# Changing an antibody against primosomal replication protein N

A proline, its ring rigid and nonpolar, sits in a loop of primosomal replication protein N from Betaproteobacteria. This protein is our target, and the binder is an antibody Fv whose heavy-chain and light-chain loops meet around that proline.

Target sequence: MNHFTLTAILVSKDAIRFTPAGIPVMHCQLEHSGQANEVGVARKIQMSVEAIAIGPIQKDLEQMDLGAQAVFEGFLAPKTLRNQRLVFHITHIQLKN

Starting binder: VH: EVKLVESGGGLVQPGGSLKLSCATSGFTFSDYMMYWVRQNSEKRLEWVAFISSDGAMTFYADIVKGRFTISRDNAKNTLYLQMSRLKSEDTAMYYCTRLQIDGKGPLGGKNRLADWGQGTLVTVSA VL: DIQMTQTTSSLSASLGDRVTISCRASQDIDDEVNWYQQKPDGTVKLLIFYTDELESGVPSRFSGSGSGTDYSLTISNLEQEDIATYFCQQFLYVNATFGGGTKLEIL

In silico complex, binder last:
Amino acid sequence: MNHFTLTAILVSKDAIRFTPAGIPVMHCQLEHSGQANEVGVARKIQMSVEAIAIGPIQKDLEQMDLGAQAVFEGFLAPKTLRNQRLVFHITHIQLKN
Amino acid sequence: EVKLVESGGGLVQPGGSLKLSCATSGFTFSDYMMYWVRQNSEKRLEWVAFISSDGAMTFYADIVKGRFTISRDNAKNTLYLQMSRLKSEDTAMYYCTRLQIDGKGPLGGKNRLADWGQGTLVTVSA
Amino acid sequence: DIQMTQTTSSLSASLGDRVTISCRASQDIDDEVNWYQQKPDGTVKLLIFYTDELESGVPSRFSGSGSGTDYSLTISNLEQEDIATYFCQQFLYVNATFGGGTKLEIL
């Protein structure tokens, strides 16, 4: 199972691009700021996450304002077969009201 | 085997129009997406326009959008480029190219222009 | 748009030499890099696609390498027919962009 949930702020998003097959693609950067319990200790976590929205979900990302907070669901994958840097592939976005 | 033969280039004044043709043979034209690519006087290669195999989907480089129209006639195995409101910066050798894709995911298609014509020259000069 | 930079515009070498032509992308392009050969008569041929895959009929003395933003074409055992201009291309998206080209001459 490769499924992750991240509460984050949308910090930046790139212009929409299309593959030669016509599939929409949008890269973005997410920022997480929160706390996690580890070995009984709460620790502050602040991190930037490289993310991508491919296909229909790209439209939901396009409609988000920068600075908006949401719960992002998706999976982690290497950037390419030859580059093991992780990218968060967004599959669902739930805005915080 | 695979042949792409461009025609319709020539000398035209700024503001003028030309229609380029690319006659194809040696493959099932209706199965392939196509590109127009141009090479300017500084020898830089630039994509111009894309068309899907059925002609339903098209994309254009920003510098030609609204002025150029890519089209195809699959019954005649011919690709076209209608150029309007031509500018001096449109002066180039125009190549007809065949797109190949063989990846299986939404990304990583191994996209490439596998076949190129010899080109047709368009000169826009006052 | 993604910019592709070939900093070397021309290059001279001798028959039998090994040369490397470099190409840099303005952002990561996920290995979707192609190399094209343009002969002096204007004929353009695909040599390498997806960073390092040889197009059918291309001699094995051509090879490609790279990742991320930095890519290269290597030609081993240079032959007379290798006199050409070599272009890299990113083709991750429909708006494909080309490097400025590297003209190879053989002394």
């Amino acid at each position: 199972m490769n499924h992750f949930t991240l509460t984050a702020i949308l910090v930046s998003k790139d212009a929409i691009r299309f593959t030669p097959a016509g599939i929409p693609v949008m890269h973005c950067q997410l920022e997480h700021s929160g706390q996690a319990n580890e070995v009984g200790v709460a620790r502050k976590i602040q991190m930037s996450v490289e993310a991508i929205a491919i296909g229909p979900i790209q439209k939901d990302l396009e409609q988000m304002d920068l600075g908006a907070q949401a719960v992002f669901e998706g999976f982690l994958a290497p950037k390419t077969l030859r580059n093991q840097r992780l990218v968060f592939h967004i599959t669902h976005i739930q805005l915080k009201n | 085997e695979v042949k792409l033969v461009e025609s319709g280039g020539g000398l035209v004044q700024p503001g003028g129009s030309l229609k380029l043709s690319c006659a194809t043979s040696g493959f099932t034209f209706s199965d392939y997406m196509m590109y127009w690519v141009r090479q300017n006087s500084e020898k830089r290669l630039e994509w111009v326009a894309f068309i899907s195999s059925d002609g339903a989907m098209t994309f254009y480089a920003d510098i030609v959008k609204g002025r150029f129209t890519i089209s195809r006639d699959n019954a005649k195995n011919t690709l076209y480029l209608q150029m309007s409101r031509l500018k001096s910066e449109d002066t180039a050798m125009y190549y007809c190219t065949r797109l190949q894709i063989d990846g299986k995911g939404p990304l990583g298609g191994k996209n490439r222009l596998a076949d190129w014509g010899q080109g047709t020259l368009v000169t826009v000069s006052a | 748009d993604i910019q592709m930079t070939q900093t070397t515009s021309s290059l001279s070498a001798s028959l039998g030499d090994r040369v490397t032509i470099s190409c840099r992308a303005s952002q990561d392009i996920d290995d979707e890099v192609n190399w094209y050969q343009q002969k002096p008569d204007g004929t353009v041929k695909l040599l390498i696609f997806y960073t390092d895959e040889l197009e059918s009929g291309v001699p094995s003395r051509f090879s490609g390498s790279g990742s991320g933003t930095d890519y290269s074409l290597t030609i081993s055992n240079l032959e007379q027919e290798d006199i050409a201009t070599y272009f890299c291309q990113q083709f991750l998206y429909v708006n494909a962009t080309f490097g400025g080209g590297t003209k190879l001459e053989i002394l």

All structures and binding outcomes here are computer predictions, not measurements. Numbering runs sequentially along each chain, without an antibody numbering scheme. Each mutant is made from, and compared with, the current lead, initially the starting binder.

## Light-chain Asp30 to Glu

Q: Light-chain Asp30, in CDR-L1, packs against target Thr80. Does changing it to Glu improve binding?

A: No, predicted binding stays about the same. The longer acid also reaches target Lys79, and light-chain Val94 meets target Pro20, without evident benefit. The lead stands.

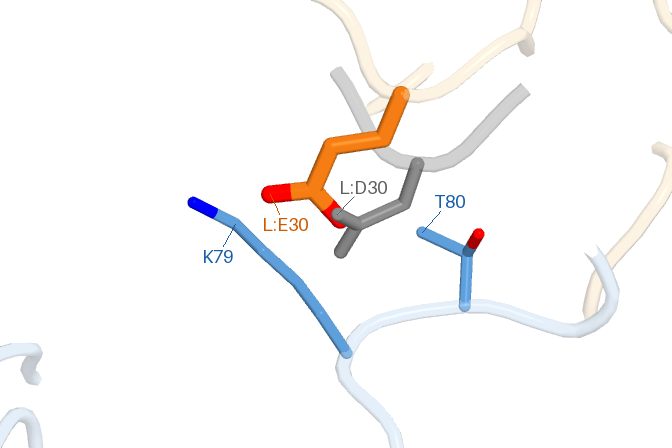
Light-chain Asp30 to Glu beside target Lys79 and Thr80, with the old side chain gray, the new one orange and target residues blue. In every panel, a dashed line is a polar contact in that particular model; the description keeps to bonds found in a majority of the models.

## Heavy-chain Met57 to Leu, light-chain Tyr50 to Arg and Phe91 to Asp

Q: Heavy-chain Met57 rests on target Gly22, light-chain Tyr50 grazes target Leu81 and Arg82, and light-chain Phe91 covers target Pro20. Tell me whether changing them to Leu, Arg and Asp, respectively, affects binding.

A: It seems to: predicted binding weakens greatly, and no reliable bound arrangement emerges. Placing an acid against proline, or one arginine near another, could be costly, but no single change can be blamed. All are dropped.

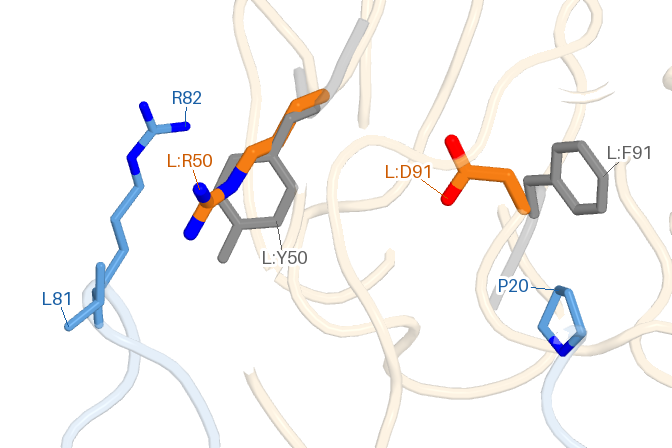
Light-chain Tyr50 to Arg and Phe91 to Asp, with target Pro20, Leu81 and Arg82.

## Light-chain Asp30 to Thr

Q: Light-chain Asp30 lies against target Thr80. Characterise the effect of changing it to Thr.

A: Neutral: predicted binding is essentially unaltered. Thr touches target Lys79 and Thr80, suggesting that the negative charge is dispensable. Asp stays.

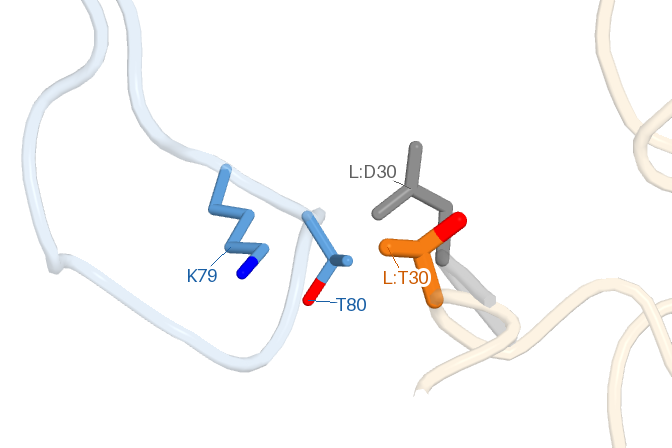
Light-chain Asp30 to Thr, with target Lys79 and Thr80.

## Heavy-chain Met57 to Ile

Q: Heavy-chain Met57, in CDR-H2, packs against target Gly22. Does Ile make the binder bind better?

A: No, computed binding hardly moves. Ile makes no lasting target contact, so the methionine's packing probably contributes little. The lead is unchanged.

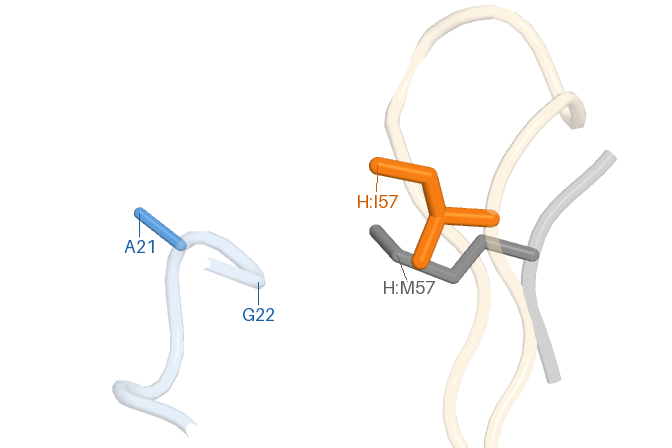
Heavy-chain Met57 to Ile, with target Ala21 and Gly22.

## Light-chain Tyr93 to Met

Q: Light-chain Tyr93, in CDR-L3, lies against target Arg17 and Phe18 and hydrogen-bonds to target His27. Tell me whether Met affects binding.

A: It doesn't appear to in the prediction. Met keeps only the Arg17 contact, while heavy-chain Phe50 gains target Ala21. The lost contacts may be minor or compensated. Tyr stays.

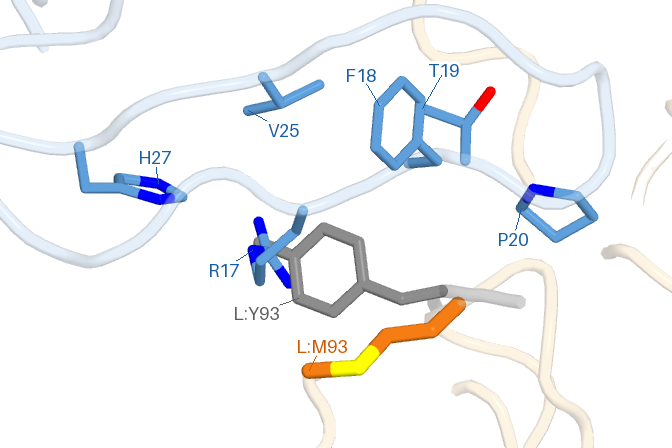
Light-chain Tyr93 to Met, with target residues including Arg17, Phe18 and His27.

## Light-chain Leu92 to Tyr

Q: Light-chain Leu92 only brushes target Thr19 and Pro20. Characterise the effect of changing it to Tyr.

A: Neutral: modelled binding is about the same. Tyr hydrogen-bonds to target His27, and other contacts form, but heavy-chain Ile101 loses target Pro20. Gains and losses may cancel, and Leu remains.

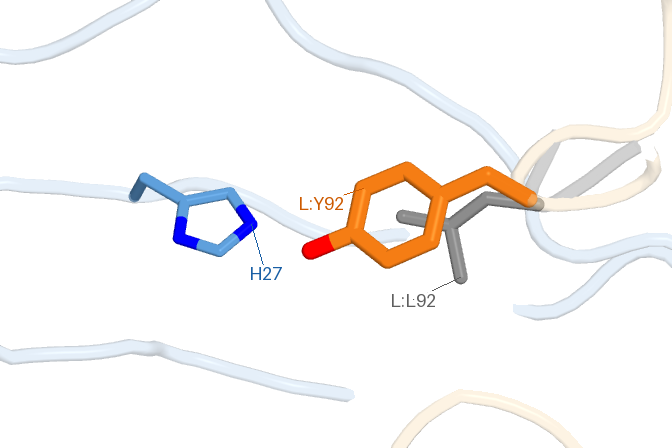
Light-chain Leu92 to Tyr, with target His27.

## Light-chain Asn95 to Ser

Q: Light-chain Asn95, in CDR-L3, has no persistent target contact. Does Ser improve binding?

A: No, predicted binding stays level. Ser also fails to engage the target, which probably explains the indifference. The lead stands.

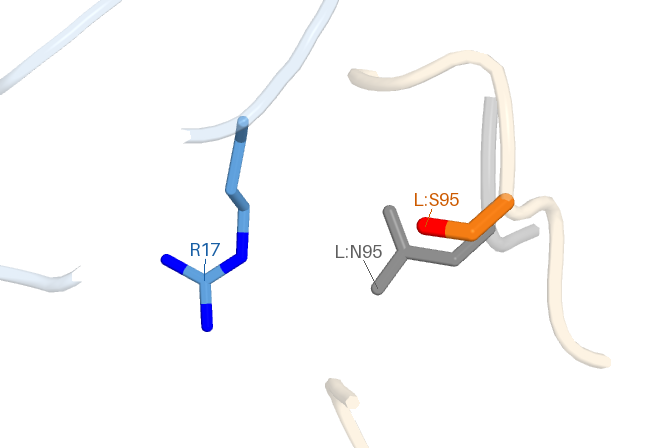
Light-chain Asn95 to Ser, with target Arg17.

## Light-chain Asp31 to Glu

Q: Light-chain Asp31, in CDR-L1, hydrogen-bonds to target Thr80. Tell me whether Glu affects binding.

A: No real effect is predicted. Glu makes the same bond, so either length of acid apparently serves. Asp stays.

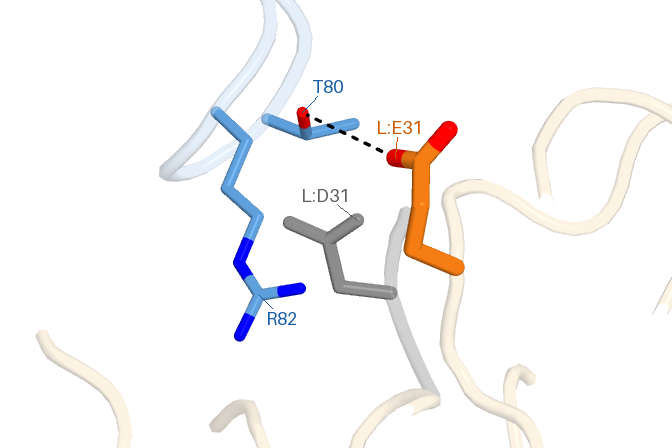
Light-chain Asp31 to Glu, with target Thr80 and Arg82.

## Heavy-chain Leu107 to Val

Q: Heavy-chain Leu107, in CDR-H3, packs against target Ile54. Characterise the effect of changing it to Val.

A: Favourable: predicted binding improves, and this mutant becomes the current lead. Val leaves Ile54 and merely skims target Lys79 and Thr80. These contacts do not explain the gain, though a shorter side chain might let the loop settle more comfortably.

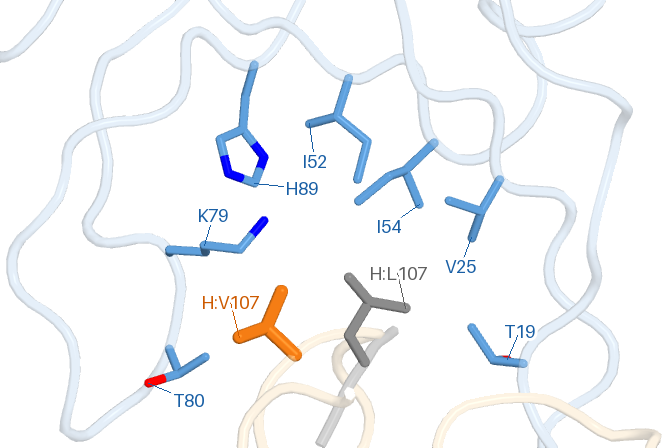
Heavy-chain Leu107 to Val, with target residues including Ile54, Lys79 and Thr80.

## Light-chain Asp30 to Tyr

Q: Light-chain Asp30 still rests on target Thr80. Does the much larger Tyr improve binding?

A: No, computed binding is little changed. Tyr hydrogen-bonds to target His27 and Glu50 and packs against His27, Lys79 and Thr80. However, heavy-chain Met33 and Ile101 lose target Ala21, so the binder may simply be trading contacts. The change is not kept.

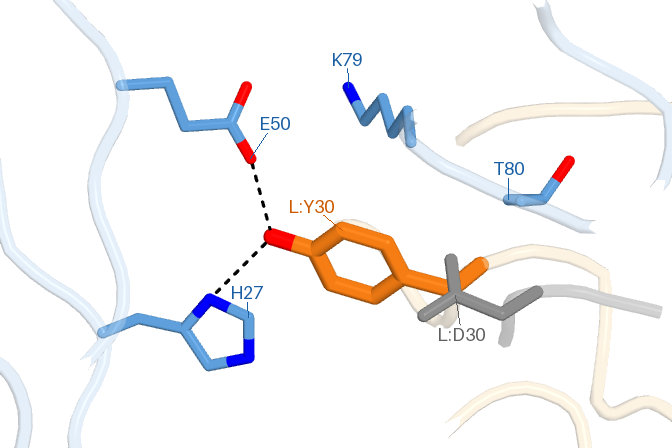
Light-chain Asp30 to Tyr, with target His27, Glu50, Lys79 and Thr80.

## Heavy-chain Gly108 to Thr and Gly109 to Thr, light-chain Asp30 to Glu

Q: In CDR-H3, heavy-chain Gly108 grazes target Leu81 and Gly109 makes no stable contact; light-chain Asp30 touches target Thr80. Tell me whether changing both glycines to Thr and the Asp to Glu affects binding.

A: It seems to: predicted binding improves, and all three changes enter the lead. Heavy-chain Thr108 brushes target Thr19, Pro20 and Ala21, heavy-chain Thr109 brushes target Leu81, and light-chain Glu30 retains Thr80. Heavy-chain Phe50 and Phe59 gain target Ala21 and Gly22, respectively, while heavy-chain Ile101 loses Ala21.

Replacing flexible glycines may steady the loop. Glu alone was neutral in an earlier lead, but the credit cannot be firmly assigned.

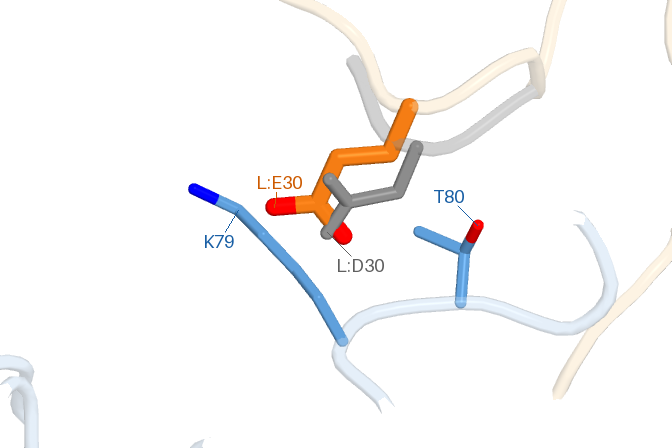
Light-chain Asp30 to Glu, with target Lys79 and Thr80.

## Heavy-chain Tyr35 to Phe

Q: Heavy-chain Tyr35, in CDR-H1, makes only glancing contact with target Pro20. Characterise the effect of changing it to Phe.

A: Unfavourable: predicted binding suffers greatly. Phe has no consistent target contact, and heavy-chain Phe50 loses target Ala21, although the light chain gains contacts. Only a hydroxyl is removed, so that group probably helps seat the target loop. Tyr stays.

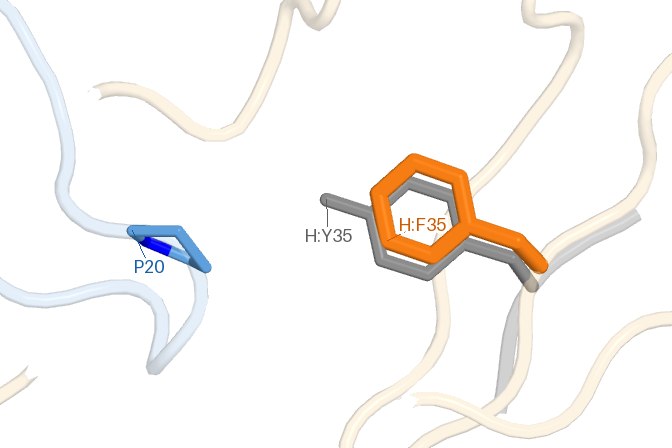
Heavy-chain Tyr35 to Phe, with target Pro20.

## Light-chain Val94 to Ser

Q: Light-chain Val94, in CDR-L3, packs against target Phe18, and their backbones share a hydrogen bond. Does Ser improve binding?

A: No, it is predicted to bind worse. Both interactions persist, but small, polar Ser probably offers the aromatic ring a poorer surface. Val is retained.

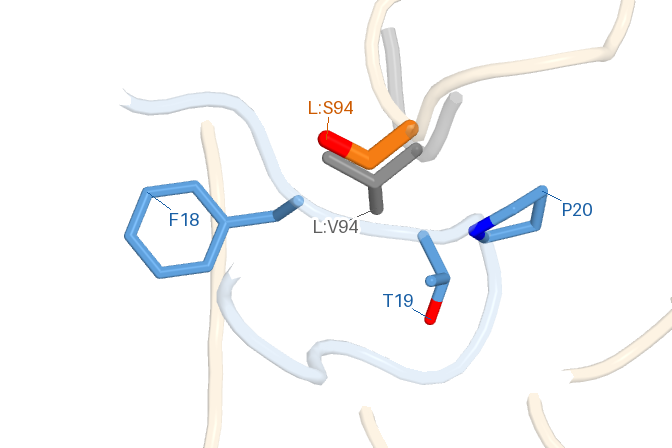
Light-chain Val94 to Ser, with target Phe18, Thr19 and Pro20.

## Heavy-chain Ser52 to Thr

Q: Heavy-chain Ser52, in CDR-H2, has no regular contact with the target. Tell me whether Thr affects binding.

A: It seems to: modelled binding weakens. Thr just reaches target Ala21, and heavy-chain Phe50 shifts from Ala21 to target Pro20. The extra methyl may disturb a close fit, and Ser stays.

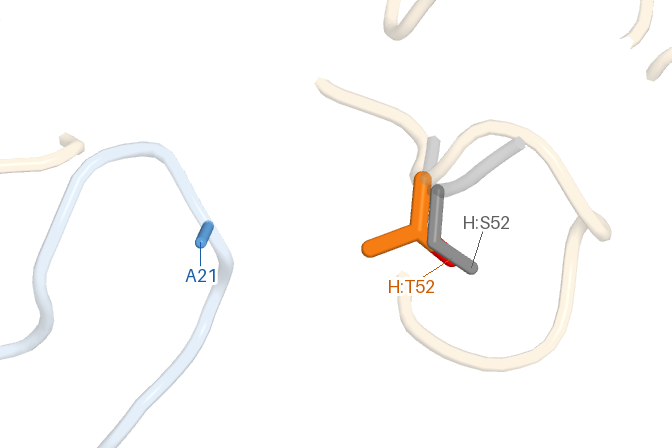
Heavy-chain Ser52 to Thr, with target Ala21.

## Heavy-chain Met57 to Arg

Q: Heavy-chain Met57 still lies against target Gly22. Characterise the effect of changing it to Arg.

A: Favourable: computed binding improves, and Arg joins the lead. It hydrogen-bonds to the backbone of Gly22. Glycine has no side chain to pack against, so a long hydrogen-bond donor plausibly suits it better than Met or Ile.

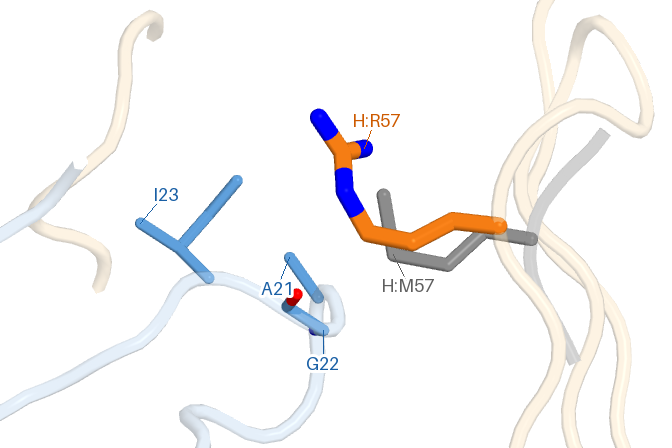
Heavy-chain Met57 to Arg, with target Ala21, Gly22 and Ile23.

## Light-chain Val94 to Phe

Q: Light-chain Val94 holds target Phe18 through packing and a backbone hydrogen bond. Does changing Val to Phe improve binding?

A: No, it is predicted to bind far worse. The same contacts remain and do not explain the drop; a rigid ring may be too bulky here. Val stays.

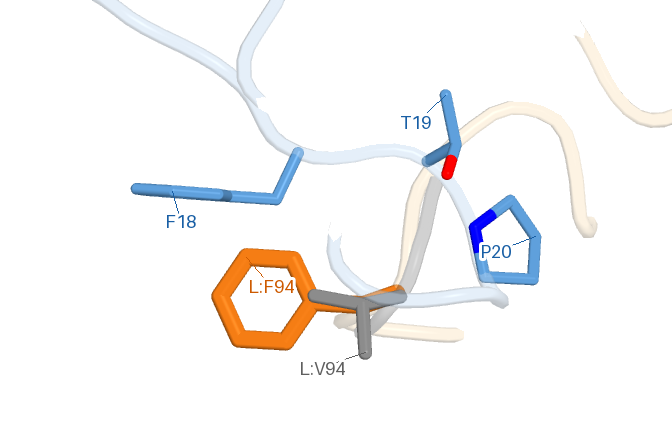
Light-chain Val94 to Phe, with target Phe18, Thr19 and Pro20.

## Light-chain Val94 to Leu

Q: Light-chain Val94 has the same packing and backbone bond with target Phe18. Tell me whether Leu affects binding.

A: It doesn't appear to in the prediction. Leu preserves both, although light-chain Tyr93 loses Phe18. Together with Ser and Phe, this suggests a preference for a medium-sized aliphatic side chain. The lead keeps Val.

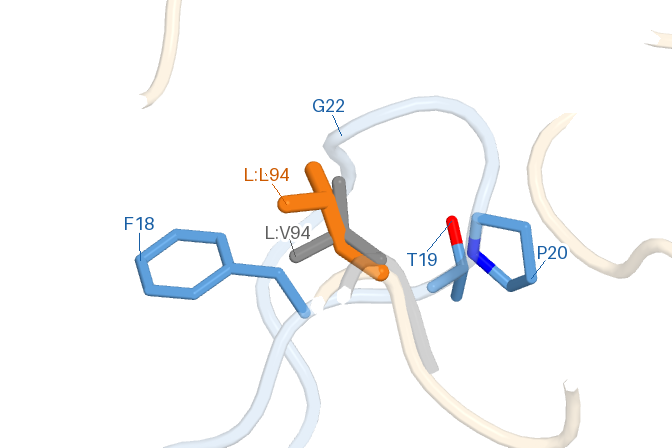
Light-chain Val94 to Leu, with target Phe18, Thr19, Pro20 and Gly22.

## Heavy-chain Met33 to His

Q: Heavy-chain Met33, in CDR-H1, packs against target Ala21. Characterise the effect of changing it to His.

A: Favourable: predicted binding improves, and this mutant takes the lead. His also packs against Ala21, so the contacts leave the gain unexplained. A compact ring may fit more snugly than flexible Met.

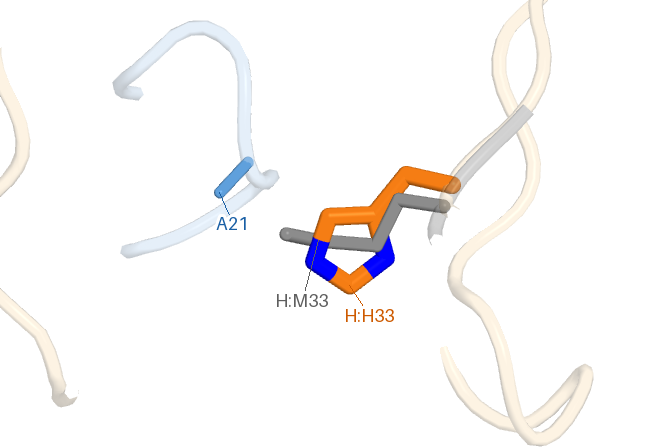
Heavy-chain Met33 to His, with target Ala21.

## The resulting design

The best design carries heavy-chain His33, Arg57, Val107, Thr108 and Thr109, plus light-chain Glu30. It is predicted to bind far better than the starting binder, with a confidently modelled interface.

Final binder: VH: EVKLVESGGGLVQPGGSLKLSCATSGFTFSDYHMYWVRQNSEKRLEWVAFISSDGARTFYADIVKGRFTISRDNAKNTLYLQMSRLKSEDTAMYYCTRLQIDGKGPVTTKNRLADWGQGTLVTVSA VL: DIQMTQTTSSLSASLGDRVTISCRASQDIEDEVNWYQQKPDGTVKLLIFYTDELESGVPSRFSGSGSGTDYSLTISNLEQEDIATYFCQQFLYVNATFGGGTKLEIL

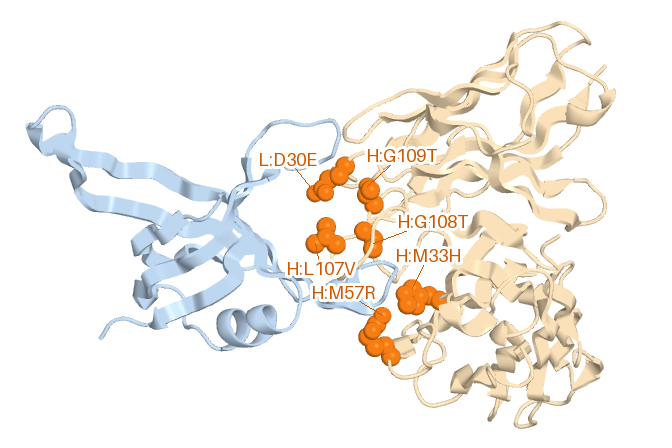
The whole final complex, with the target pale blue, the binder pale orange and side chains that differ from the start as orange spheres.

## What this target wants from a binder

The predictions favour a close fit around target Phe18 to Gly22. Light-chain Phe91 and heavy-chain Leu99 and Asn111 enclose target Pro20, while heavy-chain His33, Phe50 and Phe59 cover its neighbours. The target's backbone here appears to want hydrogen-bond donors: in the final model, heavy-chain Tyr35 bonds to Pro20, which may explain the hydroxyl's importance, and heavy-chain Arg57 bonds to Ala21 and Gly22. Beside target Phe18, light-chain position 94 suits Val or Leu.

At the target's Lys79 to Arg82 loop, light-chain Asp52 and Glu53 form salt bridges with Arg82, and light-chain Tyr50 adds packing and hydrogen bonds. Light-chain position 30 tolerates varied side chains. In heavy-chain CDR-H3, the predictions favour Val107 and, as part of a combined change, Thr108 and Thr109.

They argue against removing the heavy-chain Tyr35 hydroxyl, enlarging heavy-chain Ser52 to Thr, putting Ser or Phe at light-chain position 94, or combining heavy-chain Leu57 with light-chain Arg50 and Asp91. Extra hydrogen bonds to target His27 bring no predicted gain.